Target, a PBS lyase HEAT-repeat protein from Methanobacterium (possibly a single domain of it): MEMDEKDVAGLIENLNDPDWDVRNYIADILVKIGEPAINPLIKALKNDDLDIRMEAARVLGRIGNKKALTPLIGALKDEDVNFRKQAASAINKIIDKGTVPK

Starting design, a 94-residue minibinder: SSDEKFEELIKRLDRLFGEAADLLIDLIEAIEEGDKEEVKELSEEYEKALEEAEKVLEEAEKVNEENGEEKEKRKEVLESYKIIFEVLKRMIKR

This is the structural model for those sequences.
């Protein structure tokens, strides 16, 4: 069953759930959704909630789509050092998936 | 003091990384538009910003080794900047 951006946004709003298993389960769903989740996740990189920003960056890195590169580079300017690290890690994962030129 | 010096170096690093991020975004756009002259100019500016950031990182590490009080906390902060620096360096090759 295909999910639209409103359904994805609802999942993203719960990426700050206090239960680690719930957060991880939601993240796994977003990764499986793939492309349709990318734009909502990019918007989530600017969320007021640090936990949501962190998880959005992590999921975008796991999806591995180059569309997220510029927004993640912008996230490197965030004041929170842990979010900057997560954004950098996500960028690395995207580069790794896209750098298999031989 | 070494605490004040360290904070000054971190402020410089933040400024340099912000400049590098902005240049990288402009560089990606210039590449997509096929503006080869702008790509060259932005690439040179980007490399220069990263070279300066590397020197500031090295200086901050030396200052941190002289201070034992918050050494481990500051080492963790410096490690985060090193990770970001290495990612920015990898982007040059693309």
């Amino acid at each position: 069953m295909e999910m639209d951006e409103k359904d994805v946004a609802g999942l993203i709003e719960n990426l700050n759930d206090p239960d680690w298993d719930v957060r991880n389960y939601i993240a796994d769903i977003l990764v499986k959704i793939g492309e349709p989740a990318i734009n909502p996740l990019i918007k989530a990189l600017k969320n007021d909630d640090l936990d949501i920003r962190m998880e959005a960056a992590r999921v975008l890195g796991r999806i591995g789509n180059k569309k997220a590169l510029t927004p993640l580079i912008g996230a490197l300017k965030d004041e929170d050092v842990n979010f900057r690290k997560q954004a950098a890690s996500a960028i690395n994962k995207i580069i790794d998936k896209g750098t298999v030129p031989k | 003091s070494s605490d004040e010096k360290f904070e000054e170096l971190i402020k410089r690093l933040d400024r340099l990384f912000g400049e590098a991020a902005d240049l990288l975004i402009d560089l990606i756009e210039a590449i997509e538009e096929g503006d080869k002259e702008e790509v060259k100019e932005l690439s040179e500016e980007y490399e220069k910003a990263l070279e300066e950031a590397e020197k500031v990182l090295e200086e901050a590490e030396k200052v941190n080794e002289e201070n034992g009080e918050e050494k481990e906390k500051r080492k963790e902060v410096l490690e985060s900047y090193k990770i970001i620096f290495e990612v920015l360096k990898r982007m040059i090759k693309r």

The site was a helical face of the target, with hydrophobic Ile73, Ala88, Ile91 and Ile95 among charged Lys77, Arg84, Lys85 and Asp96. The binder's first helix lay against target Thr70, Ile73 and Lys77, and its third ran from target Arg84 to Asp96. All structures and binding outcomes here are predictions from modelled interfaces, not measurements. Each mutant was compared with the baseline, the best binder up to that point.

## Mutant 1

D22E with L88N greatly reduced predicted binding. Binder Asp22 had formed a salt bridge with target Lys77, while binder Leu88 grazed target Leu76. The mutant could not be placed reliably, but a longer acid may have misaligned the bridge, or asparagine may have been too polar beside a leucine.

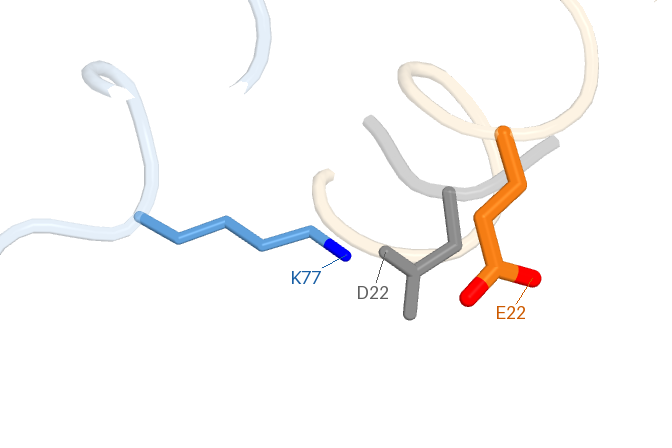
D22E near target Lys77, with the old side chain gray, the new one orange and target residues blue. The close-ups each come from a single predicted structure, whose polar contacts are dashed; only those that persist from model to model count as bonds in the text.

## Mutant 2

A21Y and I83Q were predicted to be very harmful together. Binder Ala21 had rested on target Lys77, and binder Ile83 on target Lys85. No dependable complex emerged; possibly the tyrosine ring needed more room than the alanine's position offered.

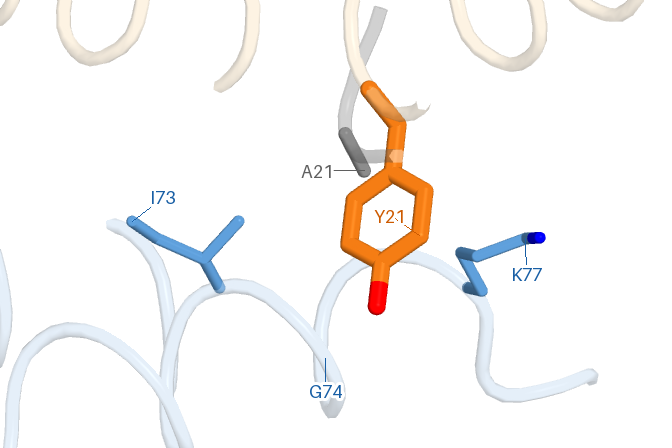
A21Y beside target Ile73, Gly74 and Lys77.

## Mutant 3

Y81T plus L88K was predicted to bind far more weakly, with no trustworthy binding mode. Binder Tyr81 had hydrogen-bonded to and lain against target Arg84. The lysine put a charge where binder Leu88 had approached target Leu76, a plausible liability, though neither substitution was isolated.

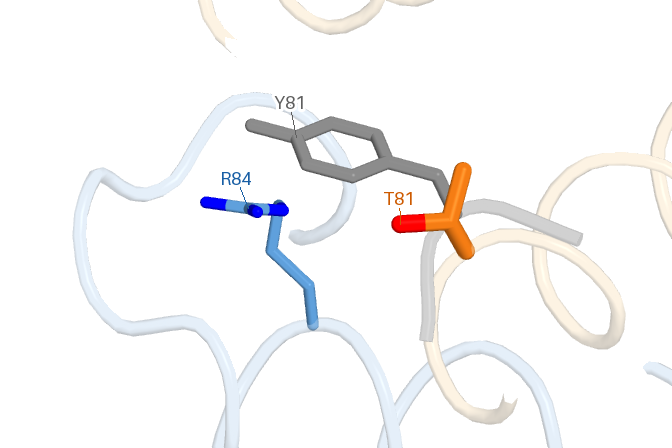
Y81T near target Arg84.

## Mutant 4

The predicted effect of A21P, L24A and R90V was strongly negative, and the docking became uncertain. Binder Leu24 had covered target Ile73, while binder Arg90 had hydrogen-bonded to target Asn92, touched Ile95 and paired with Asp96. The shorter replacements probably gave up these contacts, and proline may have distorted the first helix.

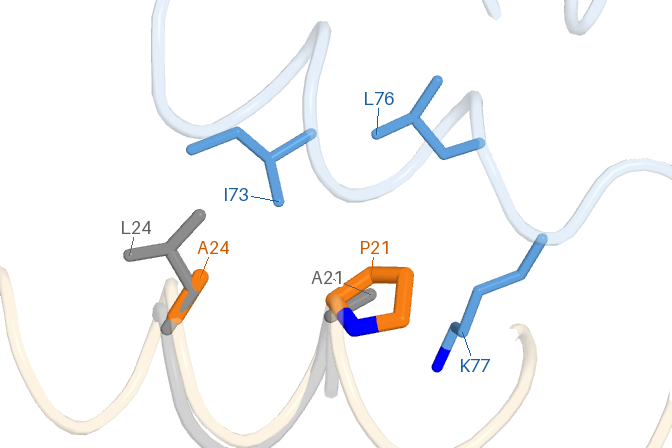
A21P and L24A near target Ile73, Leu76 and Lys77.

## Mutant 5

A21Y with R90H sharply diminished predicted binding and left no credible pose. Tyrosine again replaced the small binder residue facing target Lys77. Histidine, shorter than arginine and mostly neutral, was also an unlikely partner for target Asp96.

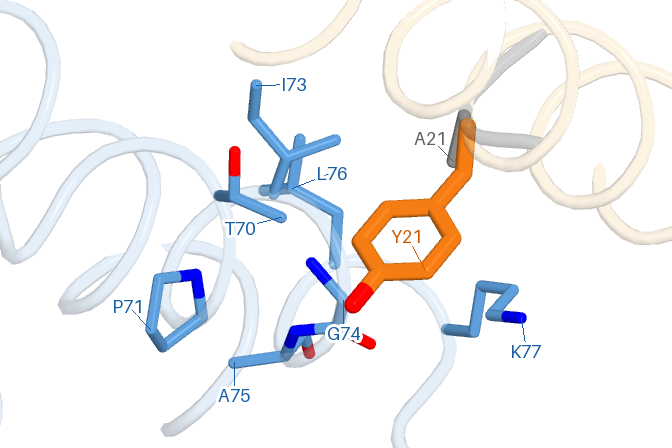
A21Y, laid onto the earlier design's pose, with target Thr70, Pro71 and Ile73 through Lys77.

## Mutant 6

I25V, I28A, V87G and R90K were predicted to weaken binding severely. Binder Ile25 had packed against target Thr70 and Ile73, binder Ile28 had skimmed them, and binder Val87 had met target Ala88 and Ile91. The new arrangement was unresolved, but trimming hydrophobic side chains on both helices seemed costlier than exchanging one positive residue for another.

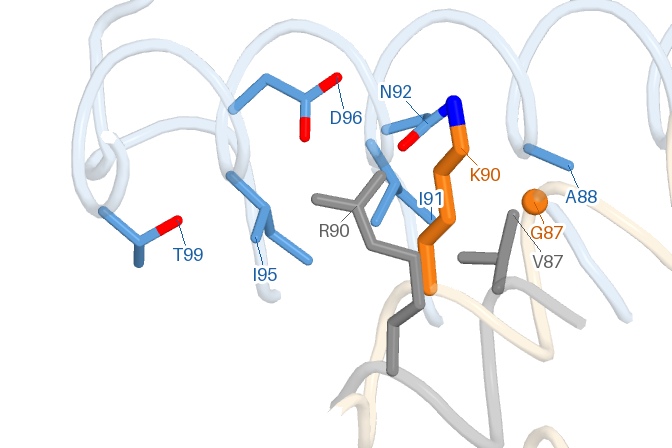
R90K and V87G near target Ala88, Ile91, Asn92, Ile95 and Asp96.

## Mutant 7

Predicted binding fell steeply with A21L, L24Q and I25S, and no convincing complex formed. Binder Leu24 and Ile25 had both covered target Ile73, which polar replacements would presumably do poorly. Leucine also added bulk opposite target Lys77.

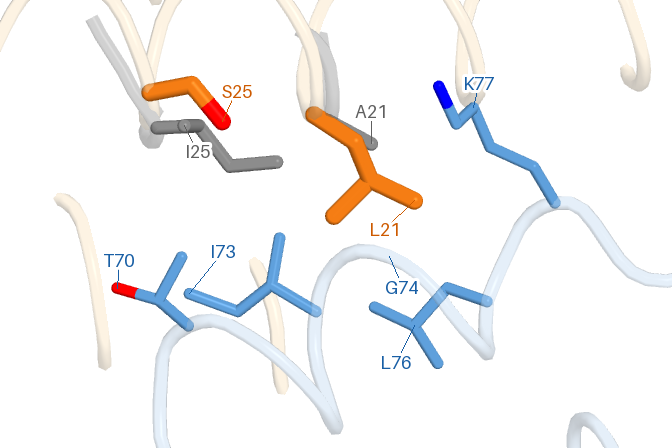
A21L and I25S, laid onto the earlier design's pose, near target Thr70, Ile73 and Lys77.

## Mutant 8

I25K, I84T and R90K reduced predicted binding. Binder Ile25 had contacted target Thr70 and Ile73, and binder Ile84 had leaned on target Arg84. With the pose in doubt, a charge facing hydrophobic Ile73 was a reasonable but unproven explanation.

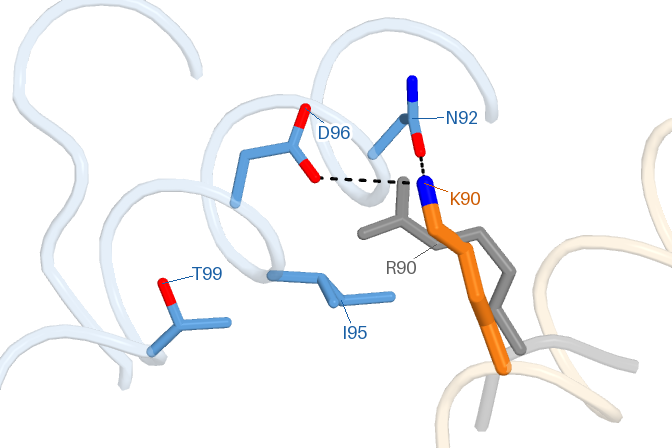
R90K near target Asn92, Ile95, Asp96 and Thr99.

## Mutant 9

S80A with I83F improved predicted binding, and both entered the baseline. Binder Ile83 had packed only on target Lys85, whereas Phe83 spread across Lys85, Ala88 and Ser89. Binder Ala80 touched target Lys85 more lightly than serine had, and binder Tyr81 stopped packing on target Arg84. The ring's wider coverage was the likelier source of the gain, although alanine also favors helices.

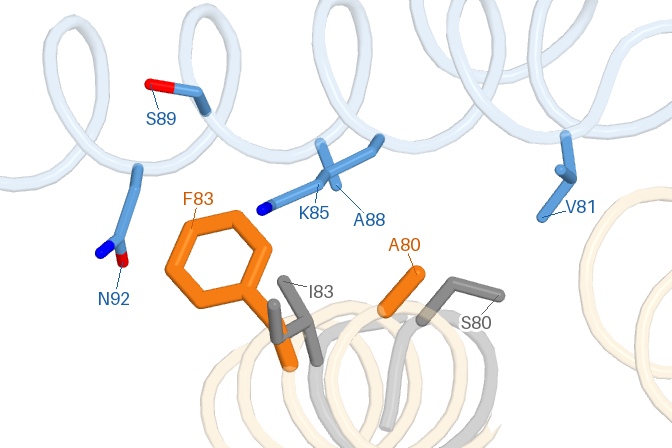
I83F and S80A with target Val81, Lys85, Ala88, Ser89 and Asn92.

## Mutant 10

L24I, Y81R and I84L were predicted to be highly harmful, yielding no reliable pose. Arginine replaced binder Tyr81, a hydrogen-bond partner of target Arg84, and may have repelled that residue. The other substitutions reshaped side chains that had fitted against target Ile73, Arg84 and Lys85.

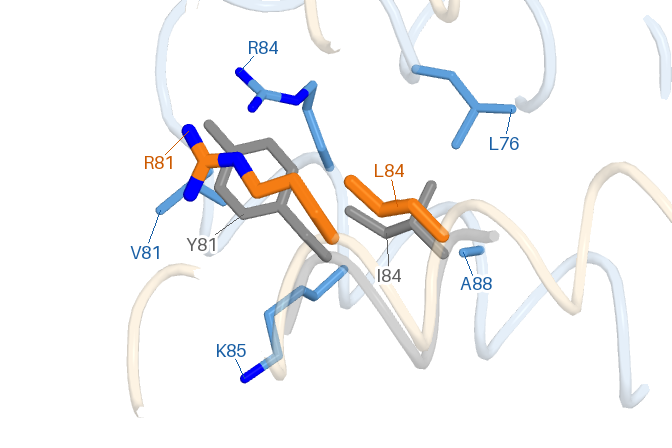
I84L and Y81R near target Leu76, Val81, Arg84, Lys85 and Ala88.

## Mutant 11

With D22G, R90E, M91L and R94K, predicted binding was drastically reduced and the placement became unclear. Glycine removed the partner of target Lys77, and glutamate reversed the charge facing target Asp96, so two salt bridges were presumably lost. Binder Met91 had also packed on target Leu69, Ile91 and Ile95, while binder Arg94 only brushed Leu69.

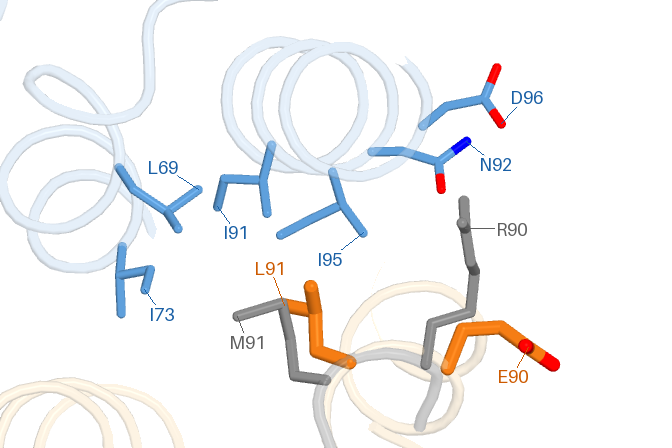
M91L and R90E near target Leu69, Ile91, Asn92, Ile95 and Asp96.

## Mutant 12

D22Q and V87F had a large negative predicted effect, leaving the complex poorly defined. Glutamine lacked the charge that had paired with target Lys77. Phenylalanine may have overfilled the space binder Val87 occupied against target Ala88, Ile91 and Asn92.

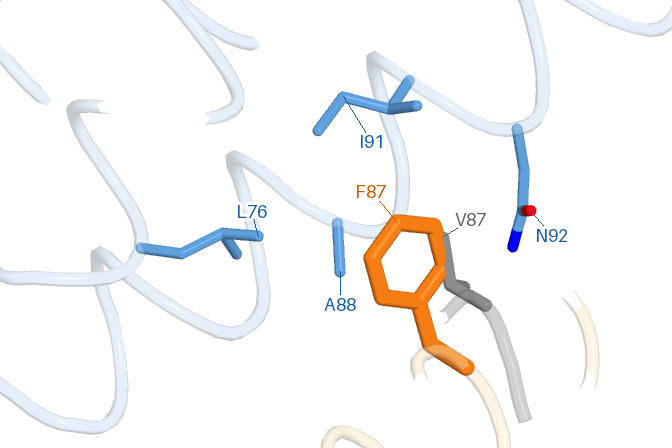
V87F near target Leu76, Ala88, Ile91 and Asn92.

## Mutant 13

S2P, F6W, K62E and R90K left predicted binding essentially unchanged and were not retained. The first three made no lasting target contact before or after. Binder Lys90 preserved arginine's hydrogen bond to target Asn92 and salt bridge with Asp96, while its packing moved from Asn92 to Ile95. Either long, positive side chain apparently served.

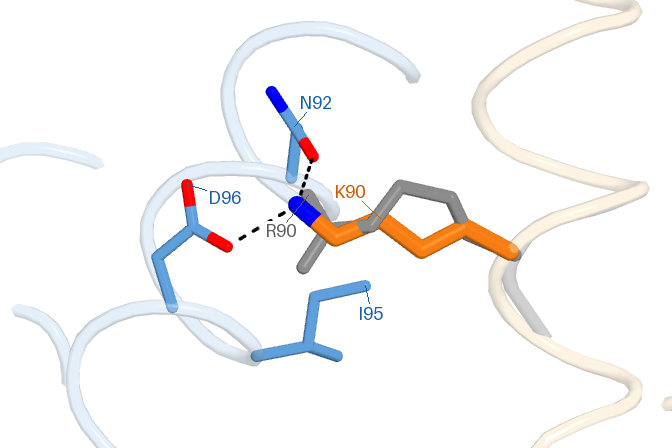
R90K with target Asn92, Ile95 and Asp96.

## Mutant 14

A20L, Y81D, R90K and R94N were predicted to boost binding, and all were carried forward. Binder Lys90 again engaged target Asn92, Ile95 and Asp96, and binder Ala21 gained contact with target Ile73. Binder Asp81 gave up tyrosine's hydrogen bond and only grazed target Val81 and Arg84, though its charge may have suited this basic patch. Binder Leu20 and Asn94 made no steady target contact, and no single cause stood out.

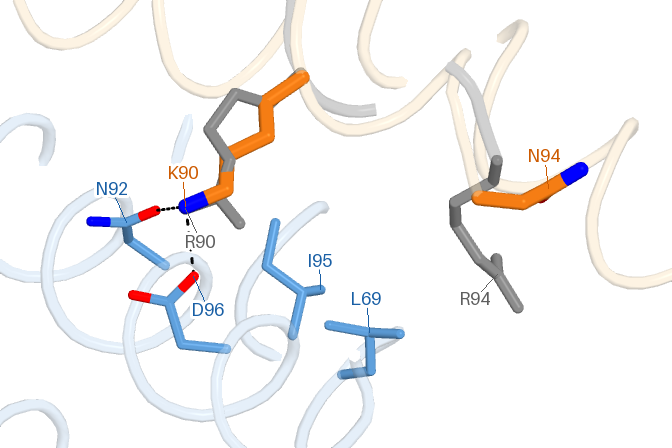
R90K and R94N near target Leu69, Asn92, Ile95 and Asp96.

## Mutant 15

D14A with I31K was predicted to bind more tightly and became the baseline. Binder Asp14 had formed a salt bridge with target Arg84, which alanine abandoned, and position 31 stayed clear of the target. The contacts did not explain the gain.

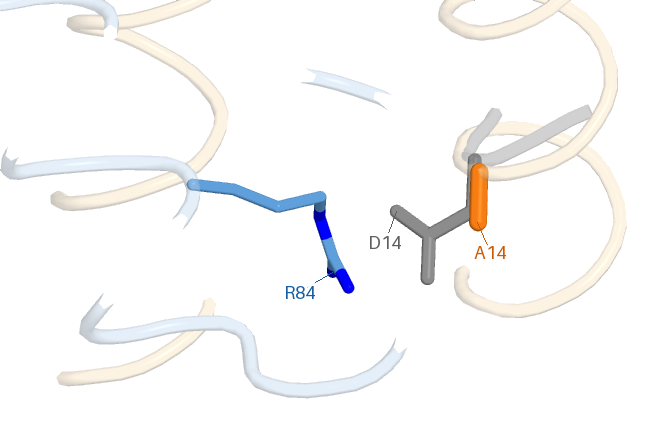
D14A near target Arg84.

## Mutant 16

L24K, A80L, L88Y and K90M greatly diminished predicted binding, and no pose was dependable. Binder Leu24, Ala80 and Leu88 had packed on target Ile73, Lys85 and Leu76, respectively, where the new charge or bulk may have fitted badly. Methionine could not reproduce binder Lys90's salt bridge with target Asp96.

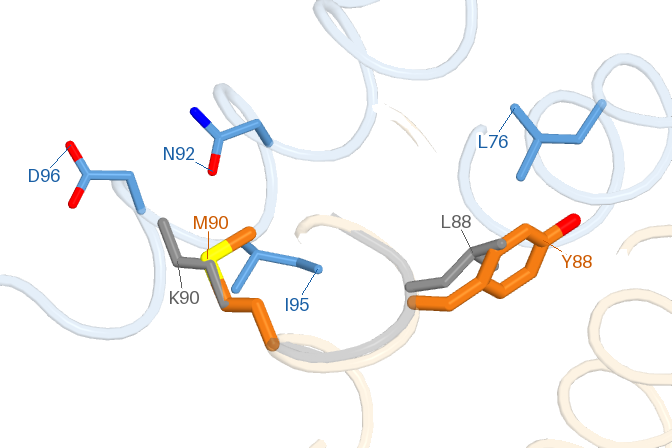
K90M and L88Y near target Leu76, Asn92, Ile95 and Asp96.

## Mutant 17

A14V, A80V, F83L and I84S were predicted to bind much more weakly. Both valines added target contacts, and binder Asp81 paired with target Arg84. However, binder Leu83 lost the ring's contact with target Ser89, and binder Ser84 barely reached the surface that isoleucine had covered. Binder Ile25 and Met91 also stopped packing on target Ile73 and Ile91, respectively, suggesting that the new contacts came at the expense of hydrophobic fit.

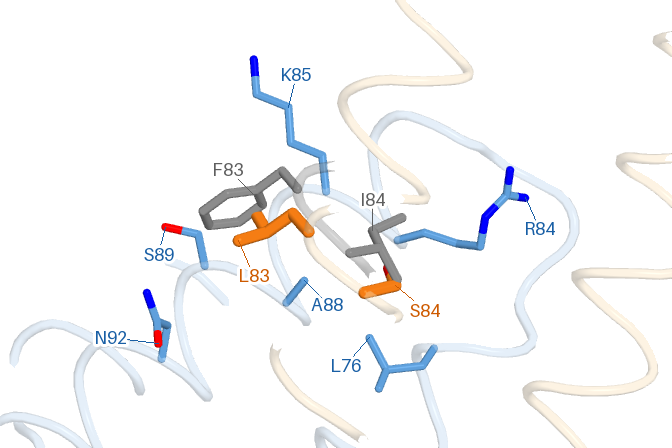
F83L and I84S with target Leu76, Arg84, Lys85, Ala88, Ser89 and Asn92.

## Mutant 18

The predicted effect of L24F with N94D was markedly negative. Binder Phe24 still packed on target Ile73, and binder Asp94 only skimmed target Ile95 and Thr99, but binder Ile84 lost its contact with target Ala88. The larger ring may have shifted the helices, or the new acid may have been unfavorable near target Asp96.

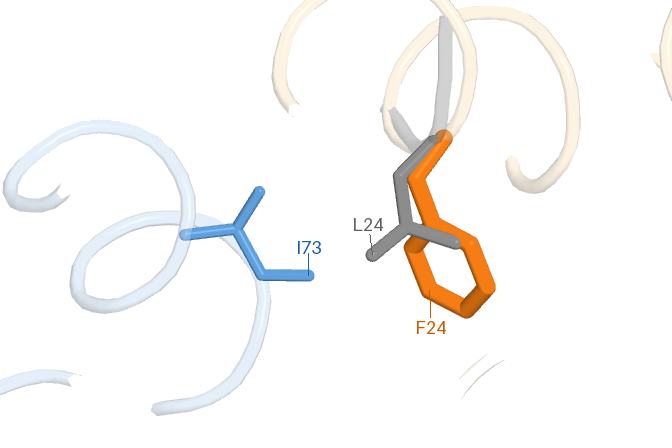
L24F against target Ile73.

## Mutant 19

L13V, G18A and I84T improved predicted binding and were kept. Binder Ala18 packed on target Lys77, which glycine had hardly reached, and may have steadied the helix; position 13 stayed out of contact. Binder Thr84 kept target Ala88 but released Arg84 and Lys85. Binder Asp81 formed a salt bridge with target Arg84, and binder Val77 met target Val81. I84T had also appeared in the unfavorable mutant 8, so its effect probably depended on context, or was masked there.

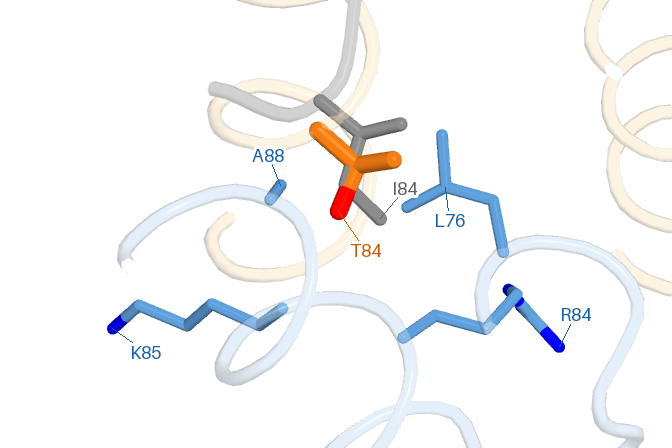
I84T with target Leu76, Arg84, Lys85 and Ala88.

## What the predictions favor

Mutant 19 was the best design overall, with a confidently modelled interface and far stronger predicted binding than the start. It carried L13V, D14A, G18A, A20L, I31K, S80A, Y81D, I83F, I84T, R90K and R94N.

Final design: SSDEKFEELIKRVARLFAELADLLIDLIEAKEEGDKEEVKELSEEYEKALEEAEKVLEEAEKVNEENGEEKEKRKEVLEADKFTFEVLKKMIKN

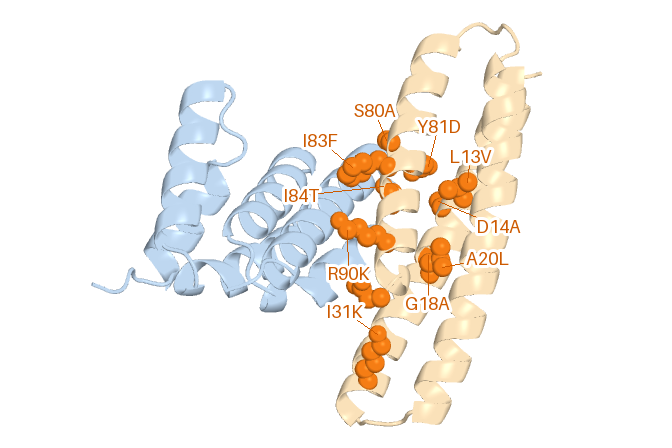
The final complex, with the target pale blue, the binder pale orange and side chains that differ from the start as orange spheres.

Every mutant combined substitutions, so preferences at single positions remain inferences. On the binder's first helix, the predictions favored alanines at 18 and 21 and aspartate at 22 around target Lys77, with Leu24 and Ile25 covering target Ile73.

On the third helix, they favored a small residue at 80, aspartate at 81 facing target Arg84, and phenylalanine at 83 across target Lys85, Ala88 and Ser89. Binder Thr84, Val87, Leu88 and Met91 completed the packing against target Leu76, Ala88, Ile91 and Ile95. Position 90 was best served by lysine or arginine, reaching target Asn92 and Asp96.

The changes to avoid, judging by the predicted losses, were bulk at binder positions 21, 80 and 87, glycine at 87, polar residues at 24, 25 and 88, and removal of the charge at 22 or 90. Even conservative replacements of Asp22, Leu24 and Ile25 appeared only in mutants predicted to bind more weakly, making that stretch the one to leave intact.